We begin with a nanobody modelled against 3-oxoacyl-ACP reductase.

The target: MSTILITGATSGLGRYVAFELVRSGHTVLAHGRDPGRTEQLVAELRTEGDAEGFVADLASLTQVRELGERVAGAHPGLDVLINNAGVGAGASGAGRELSADGHELRLAVNYLAPVVLTRALLPVLRANPPARVVNVGSVGQEPLDFDDIEFRRGYDGFAAYRRAKFALAAHTFALAEELADSGVSVNVLHPATFMDTAMVREGGVTPWNSVADGAPGVLALATKDMGTGNYFDGTDRARAHEATYDREVQKRLSAVTDQLLAL

The starting design: QVQLVESGGGVVQPGRSLRLSCAASGFTFDWEVAGWYRQAPGKQRELVASITLISGKTNYADSVKGRFTISRDNSKNTMYLQMNSLKPEDTAVYYCAKIVDGSLDQVLYYWGQGTQVTVSS

Backbone model:
Amino acid sequence: MSTILITGATSGLGRYVAFELVRSGHTVLAHGRDPGRTEQLVAELRTEGDAEGFVADLASLTQVRELGERVAGAHPGLDVLINNAGVGAGASGAGRELSADGHELRLAVNYLAPVVLTRALLPVLRANPPARVVNVGSVGQEPLDFDDIEFRRGYDGFAAYRRAKFALAAHTFALAEELADSGVSVNVLHPATFMDTAMVREGGVTPWNSVADGAPGVLALATKDMGTGNYFDGTDRARAHEATYDREVQKRLSAVTDQLLAL
Amino acid sequence: QVQLVESGGGVVQPGRSLRLSCAASGFTFDWEVAGWYRQAPGKQRELVASITLISGKTNYADSVKGRFTISRDNSKNTMYLQMNSLKPEDTAVYYCAKIVDGSLDQVLYYWGQGTQVTVSS
Repeated sequence: MSTILITGATSGLGRYVAFELVRSGHTVLAHGRDPGRTEQLVAELRTEGDAEGFVADLASLTQVRELGERVAGAHPGLDVLINNAGVGAGASGAGRELSADGHELRLAVNYLAPVVLTRALLPVLRANPPARVVNVGSVGQEPLDFDDIEFRRGYDGFAAYRRAKFALAAHTFALAEELADSGVSVNVLHPATFMDTAMVREGGVTPWNSVADGAPGVLALATKDMGTGNYFDGTDRARAHEATYDREVQKRLSAVTDQLLAL
Repeated sequence: QVQLVESGGGVVQPGRSLRLSCAASGFTFDWEVAGWYRQAPGKQRELVASITLISGKTNYADSVKGRFTISRDNSKNTMYLQMNSLKPEDTAVYYCAKIVDGSLDQVLYYWGQGTQVTVSS
């Protein structure tokens, strides 16, 4: 039985996974952005097993660091981190949005927040082998433009989303190598492609996937020995975008990440 | 700009085969998911088959498993749907699509114009 932090647990895939984990006898540390929704979720989870709530806005790196400190302090036995929270592409044609720290919003929430949170929890994870970091990525993976990492020119929300998920995958592979022999695994997956688009609702297209279809891969990576430094398409080991394995891309990403985080 | 052009539809007898083609232009390495959809008269457009470019993972509607095969020819930038053992229930307009992921629950479709497949004796 594990002690598991899952971000973005108040709705969608995160909510579904949180319930599956608590029903399996795991201690679930459920993160949400909204205090009231998080409190309500935890009350429901506690009817099934051990759960505790944590509130943070992942668009604020200060709050991400504080989240890591609070979880590490309250749960020194933490052995699984699921970086599930994310922000989608936004409305078609919508402009560039910024986080509280002035970073492009998809970069901030989908990439920088998982990096900061993982770093904050790494001492605890290393103390509790076998430990697991599960990064919820995407099949959408567009190479970064290192000359415009903040996407200030020609902004497109779908591209920003795909670039952030590309970065998360490249980071996963680099971190997994760094943590080899530590007892901490780091993996990334595309859980499933969903489902209820404007086209589906307007055109009468039958939905293909549900939130439940995305859970098996996340649950497997959180609870089973799936190796380290791997990308999964659902439950199936697969390859990510070829550039995410490029050592020079990984090194440039690490350097620019440290600059963005003011290290 | 992404453009998708289907071809290969027609009228065939039950039990026969057809191969549909989808020629893409404006496609780059960011074609992450592509697929075939169909729409029968009075029905909703439904997924028939999909392929993830990077992993090669395929997915099929239960109604076509074992009969239909999705594939690609990278040298021609063309996606195919091999349709074997065709049934009258397969009669529909078939559309190829590029699927762009924008989050776990947000996708954008680029559609072709469609090609008619009619299976009748």

The structures are computed, and every reported effect rests on a prediction of the interface, not a measurement. Numbering is sequential along each chain, without an antibody scheme.

The nanobody sits mostly on target loops. Its CDR3 reaches target A89, F158, Y161 and P191, CDR1 meets V139 and R162, and CDR2 lies against D233 and A240. The framework leans on the target's loop around V205. Each step modifies the parent, meaning the best design so far.

Is V33Y/I54Y predicted to bind more strongly or more weakly than the starting design?

Result: Neither, it is about on par. Binder Y33 adds hydrogen bonds to target H190 and T193, while Y54 trades target A240 and H241 for V139 and a hydrogen bond to D233. Framework contacts with target T206 and W208 disappear, perhaps offsetting the gains.

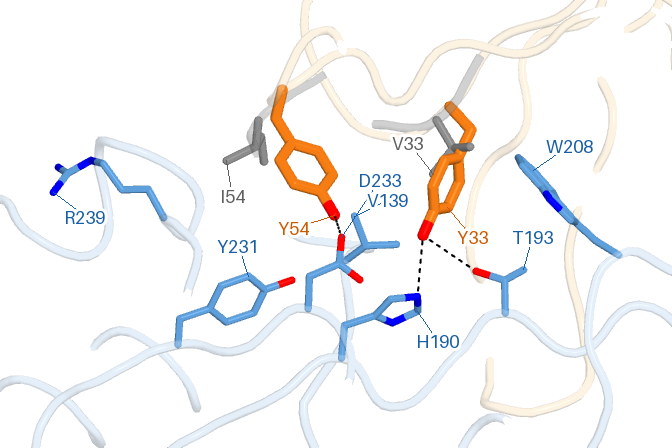
V33Y/I54Y near target V139, H190, T193 and D233, with old side chains gray, new ones orange and target residues blue. Throughout, dashed lines are the polar contacts of just the one model drawn; a bond that most other predictions lack is treated as absent in the text.

Can we order G102M/S103I without expecting to lose binding?

Result: No, predicted binding drops sharply. In the parent's CDR3, G102 makes a backbone hydrogen bond with target A89, and S103 rests against target Y161. The variant cannot be placed reliably, so crowding by the larger side chains is only a guess.

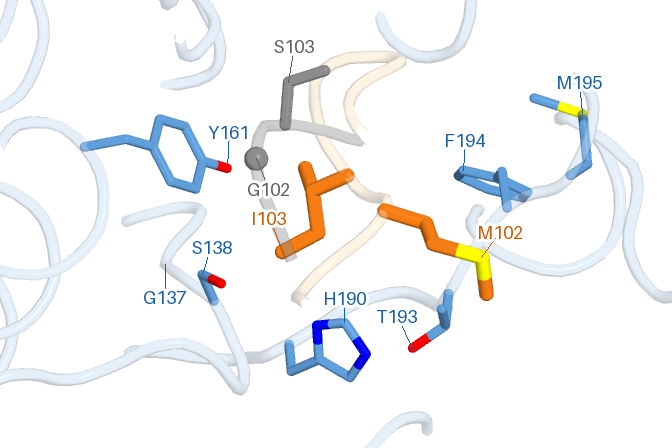
G102M/S103I laid onto the parent's pose, near target S138, Y161 and F194.

Is D101Y a predicted upgrade for binding?

Result: Yes, it is an upgrade, and it becomes the parent. This CDR3 position gives up a hydrogen bond to target S138, keeps V139, and gains contact with H190 and a hydrogen bond to the F194 backbone. Tyrosine plausibly suits the site because its ring fills space while its hydroxyl still finds a partner. Binder W31 also picks up target E142 and R162.

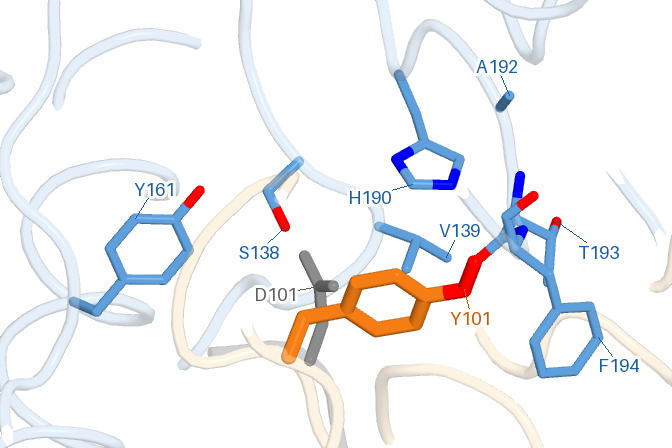
D101Y among target S138, V139, H190 and F194.

Should we expect S50Y/Q106F to be a stronger or weaker binder than the parent?

Result: Neither, the prediction is about level. In CDR2, Y50 reaches target T193, M195 and W208, where serine had no lasting contact. In CDR3, F106 stays against target F158 but loses glutamine's hydrogen bond to the G90 backbone. Gain and loss may cancel.

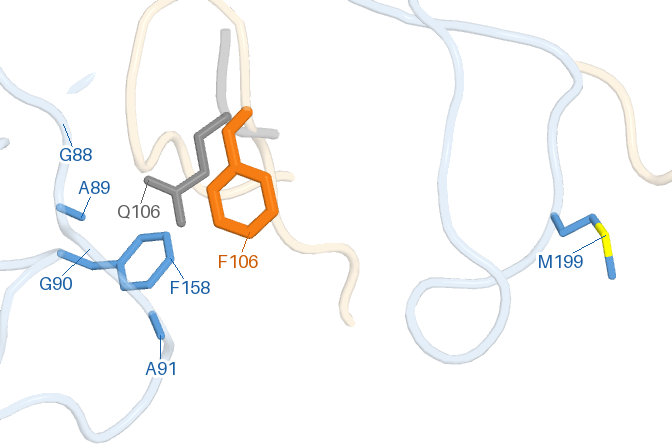
Q106F beside target G90 and F158.

Can we make E32D without worrying about predicted binding?

Result: Yes, binding should improve, so we carry D32 forward. The shorter CDR1 residue keeps its backbone hydrogen bond to target V139 but loses its other contacts, including the salt bridge to R162. Meanwhile binder W31 gains target Q141, and binder L47 and S50 gain target M195. The benefit may come from how the rest of the interface settles.

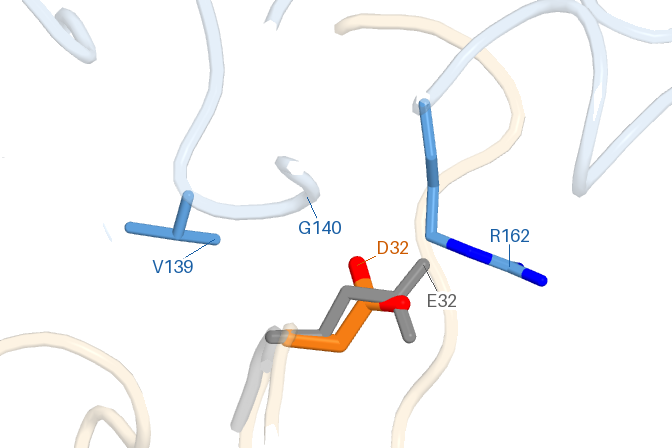
E32D beside target V139, G140 and R162.

Is N59F an upgrade in modelled binding?

Result: No, it is a sideways move. The parent's CDR2 asparagine lies against target M195, whereas phenylalanine only grazes it. A larger hydrophobic side chain does not automatically fit more closely.

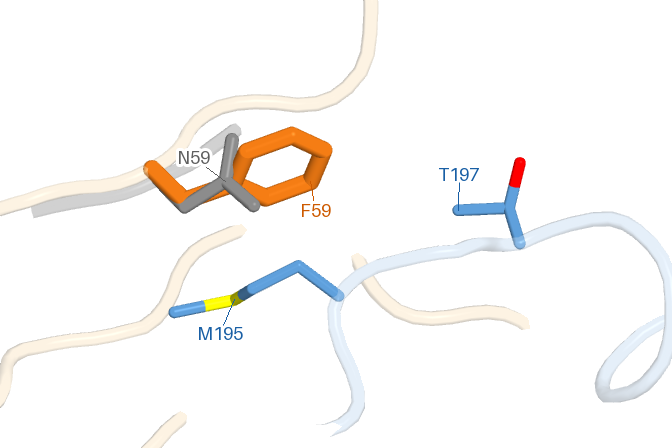
N59F near target M195 and T197.

Does L104V/D105S strengthen or weaken predicted binding?

Result: Neither, it roughly matches the parent. In CDR3, valine loses leucine's contact with target L13 and merely brushes P191, while position 105 hardly engages the target either way. Binder D32 also loses its backbone bond to target V139. The contacts do not explain why these losses are tolerated.

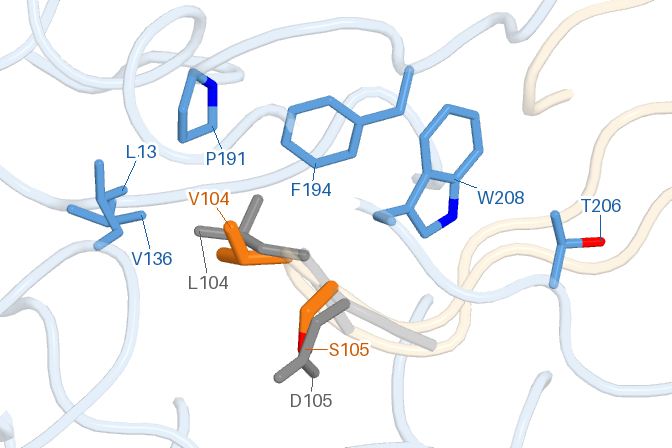
L104V/D105S near target L13, P191 and T206.

Can we order K57H/G102F and expect to keep binding?

Result: No, computed binding falls steeply. In CDR2, H57 loses lysine's salt bridge to target D236. Binder F102 keeps the backbone bond to target A89 and reaches F158, but the nanobody shifts and its S103 leaves target Y161. Bulk at 102 is a reasonable suspect, although neither replacement is tested alone.

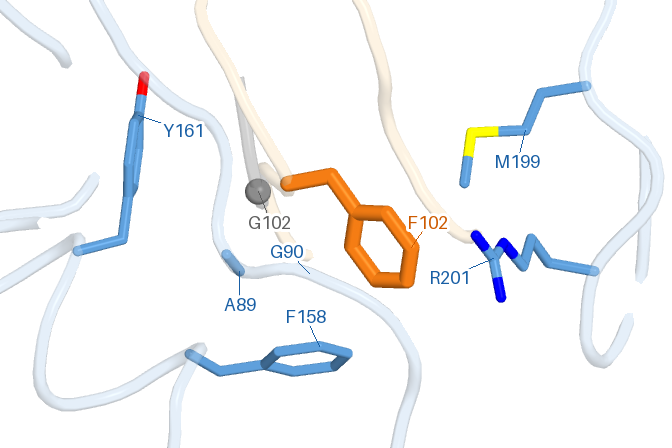
G102F among target A89, F158 and Y161.

Is I54N expected to be a binding upgrade?

Result: No, it is a predicted downgrade. The CDR2 isoleucine nestles among target V139, Q141, Y231 and A240. Asparagine exchanges these for a hydrogen bond to the R239 backbone, and the binder moves, drawing its W31 away from target E142, P143 and R162. Since tyrosine is tolerated alongside V33Y, position 54 may need a sizeable nonpolar surface.

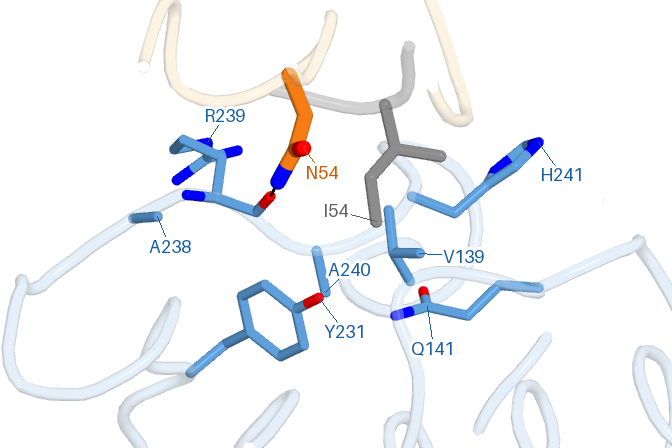
I54N among target V139, Y231, R239 and A240.

Is S50R modelled as a stronger or weaker binder than the parent?

Result: Neither, the two are about equal. Serine's contact with target M195 gives way to a hydrogen bond from arginine to the T193 backbone, apparently an even trade.

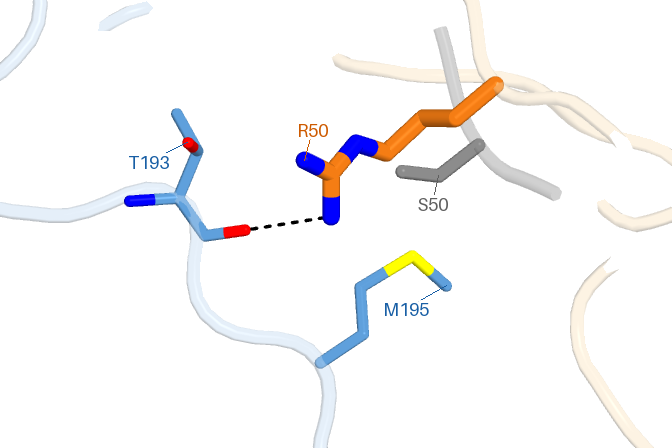
S50R beside target T193 and M195.

Can we introduce V100Y/D105N without a predicted cost?

Result: No, binding is expected to drop. In CDR3, Y100 keeps target F158 and adds R162, while N105 loses an already faint contact. Elsewhere binder L47 and S50 leave target M195, and binder S103 leaves target Y161. Those losses may outweigh the gain, but we cannot assign them to either replacement.

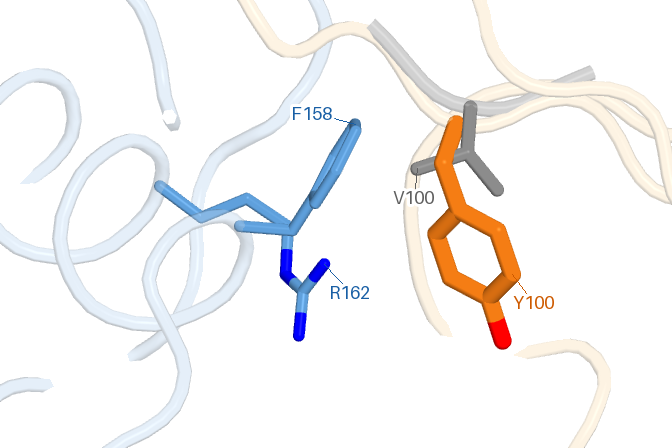
V100Y beside target F158 and R162.

Is D32S an upgrade over the parent in computed binding?

Result: No, it is a downgrade. Serine loses the backbone bond to target V139, and neighboring W31 leaves target Q141, E142 and P143 for H241. That bond also vanishes harmlessly with L104V/D105S, so the displaced tryptophan or the missing negative charge seems a likelier cause.

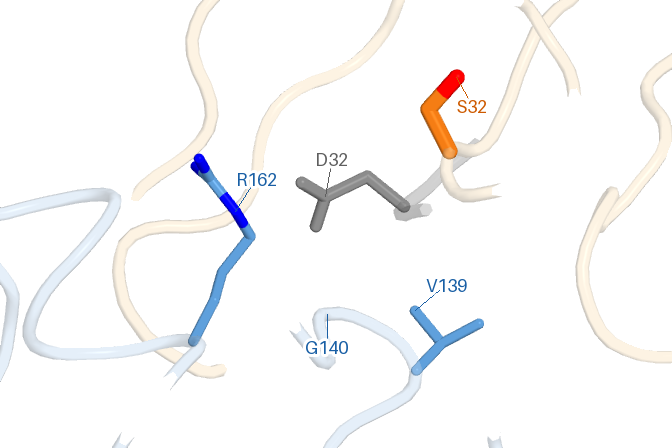
D32S near target V139, G140 and R162.

Is S50P/K57I predicted to be stronger or weaker than the parent?

Result: Stronger, and both replacements carry forward. Binder position 50 moves from target M195 to F194, and I57 rests against target D233 in place of lysine's salt bridge to D236. The nanobody resettles, with its V33 meeting target V139 and its S55 hydrogen bonding to the target's R239 backbone. A less polar CDR2 may fit better, but the credit belongs to the pair.

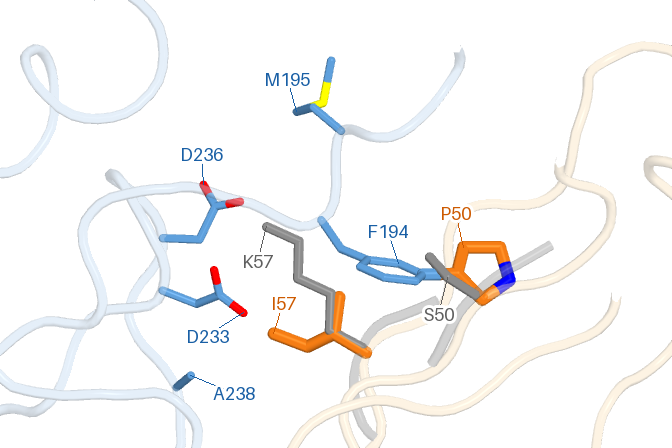
S50P/K57I near target F194, M195, D233 and D236.

Can we order D32L/I57R and expect binding to hold?

Result: No, predicted binding is far weaker. Binder R57 forms salt bridges with target D233 and D236. However, L32 loses both the backbone bond to target V139 and the R162 salt bridge that D32 makes in this parent. The pose changes, and binder W31 leaves target P143 and R162. The resemblance to D32S points toward position 32 without isolating it.

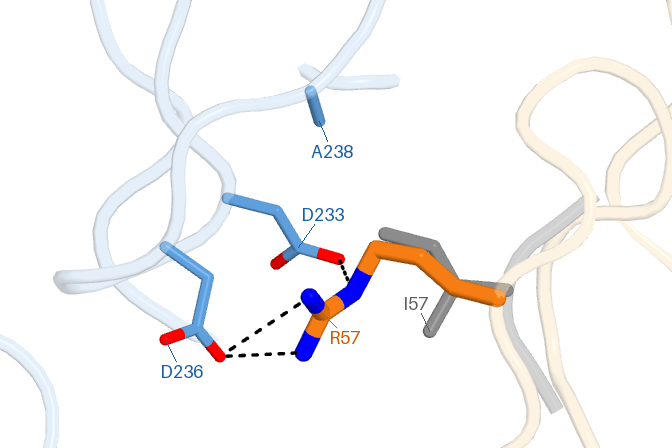
I57R beside target D233 and D236.

Is S103I alone a predicted upgrade?

Result: No, it is a large downgrade. Isoleucine leaves target Y161 for G86, V87 and G88, and neighboring binder L104 loses target P191. The branched side chain seems not to fit where serine does, which could also account for the G102M/S103I outcome.

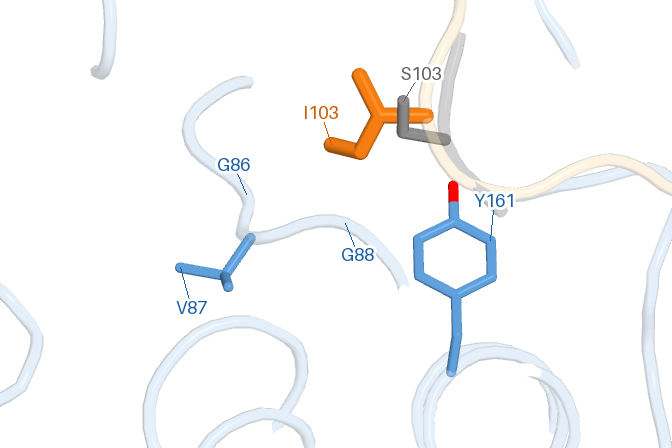
S103I among target G86, V87, G88 and Y161.

The best design of the series carries E32D/S50P/K57I/D101Y. It is predicted to bind far better than the start, with a confidently modelled interface.

Its sequence: QVQLVESGGGVVQPGRSLRLSCAASGFTFDWDVAGWYRQAPGKQRELVAPITLISGITNYADSVKGRFTISRDNSKNTMYLQMNSLKPEDTAVYYCAKIVYGSLDQVLYYWGQGTQVTVSS

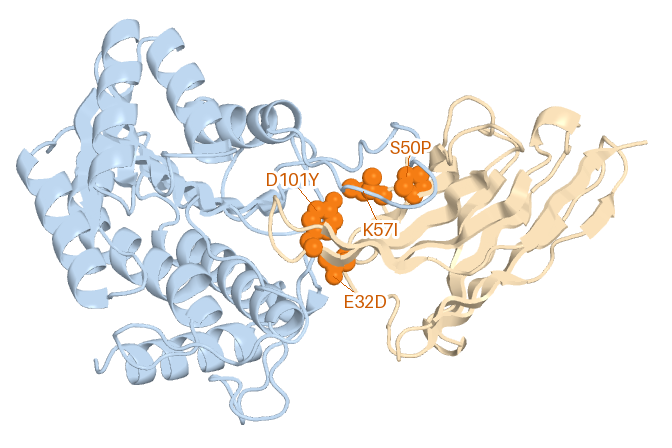
The final complex, with the target pale blue, the binder pale orange and side chains differing from the start as orange spheres.

So what does this target want from a binder? In CDR3, the predictions favor tyrosine at 101 against target V139 and H190, followed by small residues: glycine at 102 beside target A89 and serine at 103 against target Y161. Binder V100, Q106 and L108 gather around target F158. In CDR1, they favor a short acidic side chain at 32, with W31 lying across target Q141 to P143 and R162. In CDR2, they favor nonpolar bulk at 54, and proline at 50 paired with isoleucine at 57. Binder positions 59 and 104 appear more forgiving.

The predictions argue against isoleucine at 103, asparagine at 54 and removing the acid at 32. Less certainly, since the evidence comes from paired replacements, they also discourage added bulk at 100 or 102.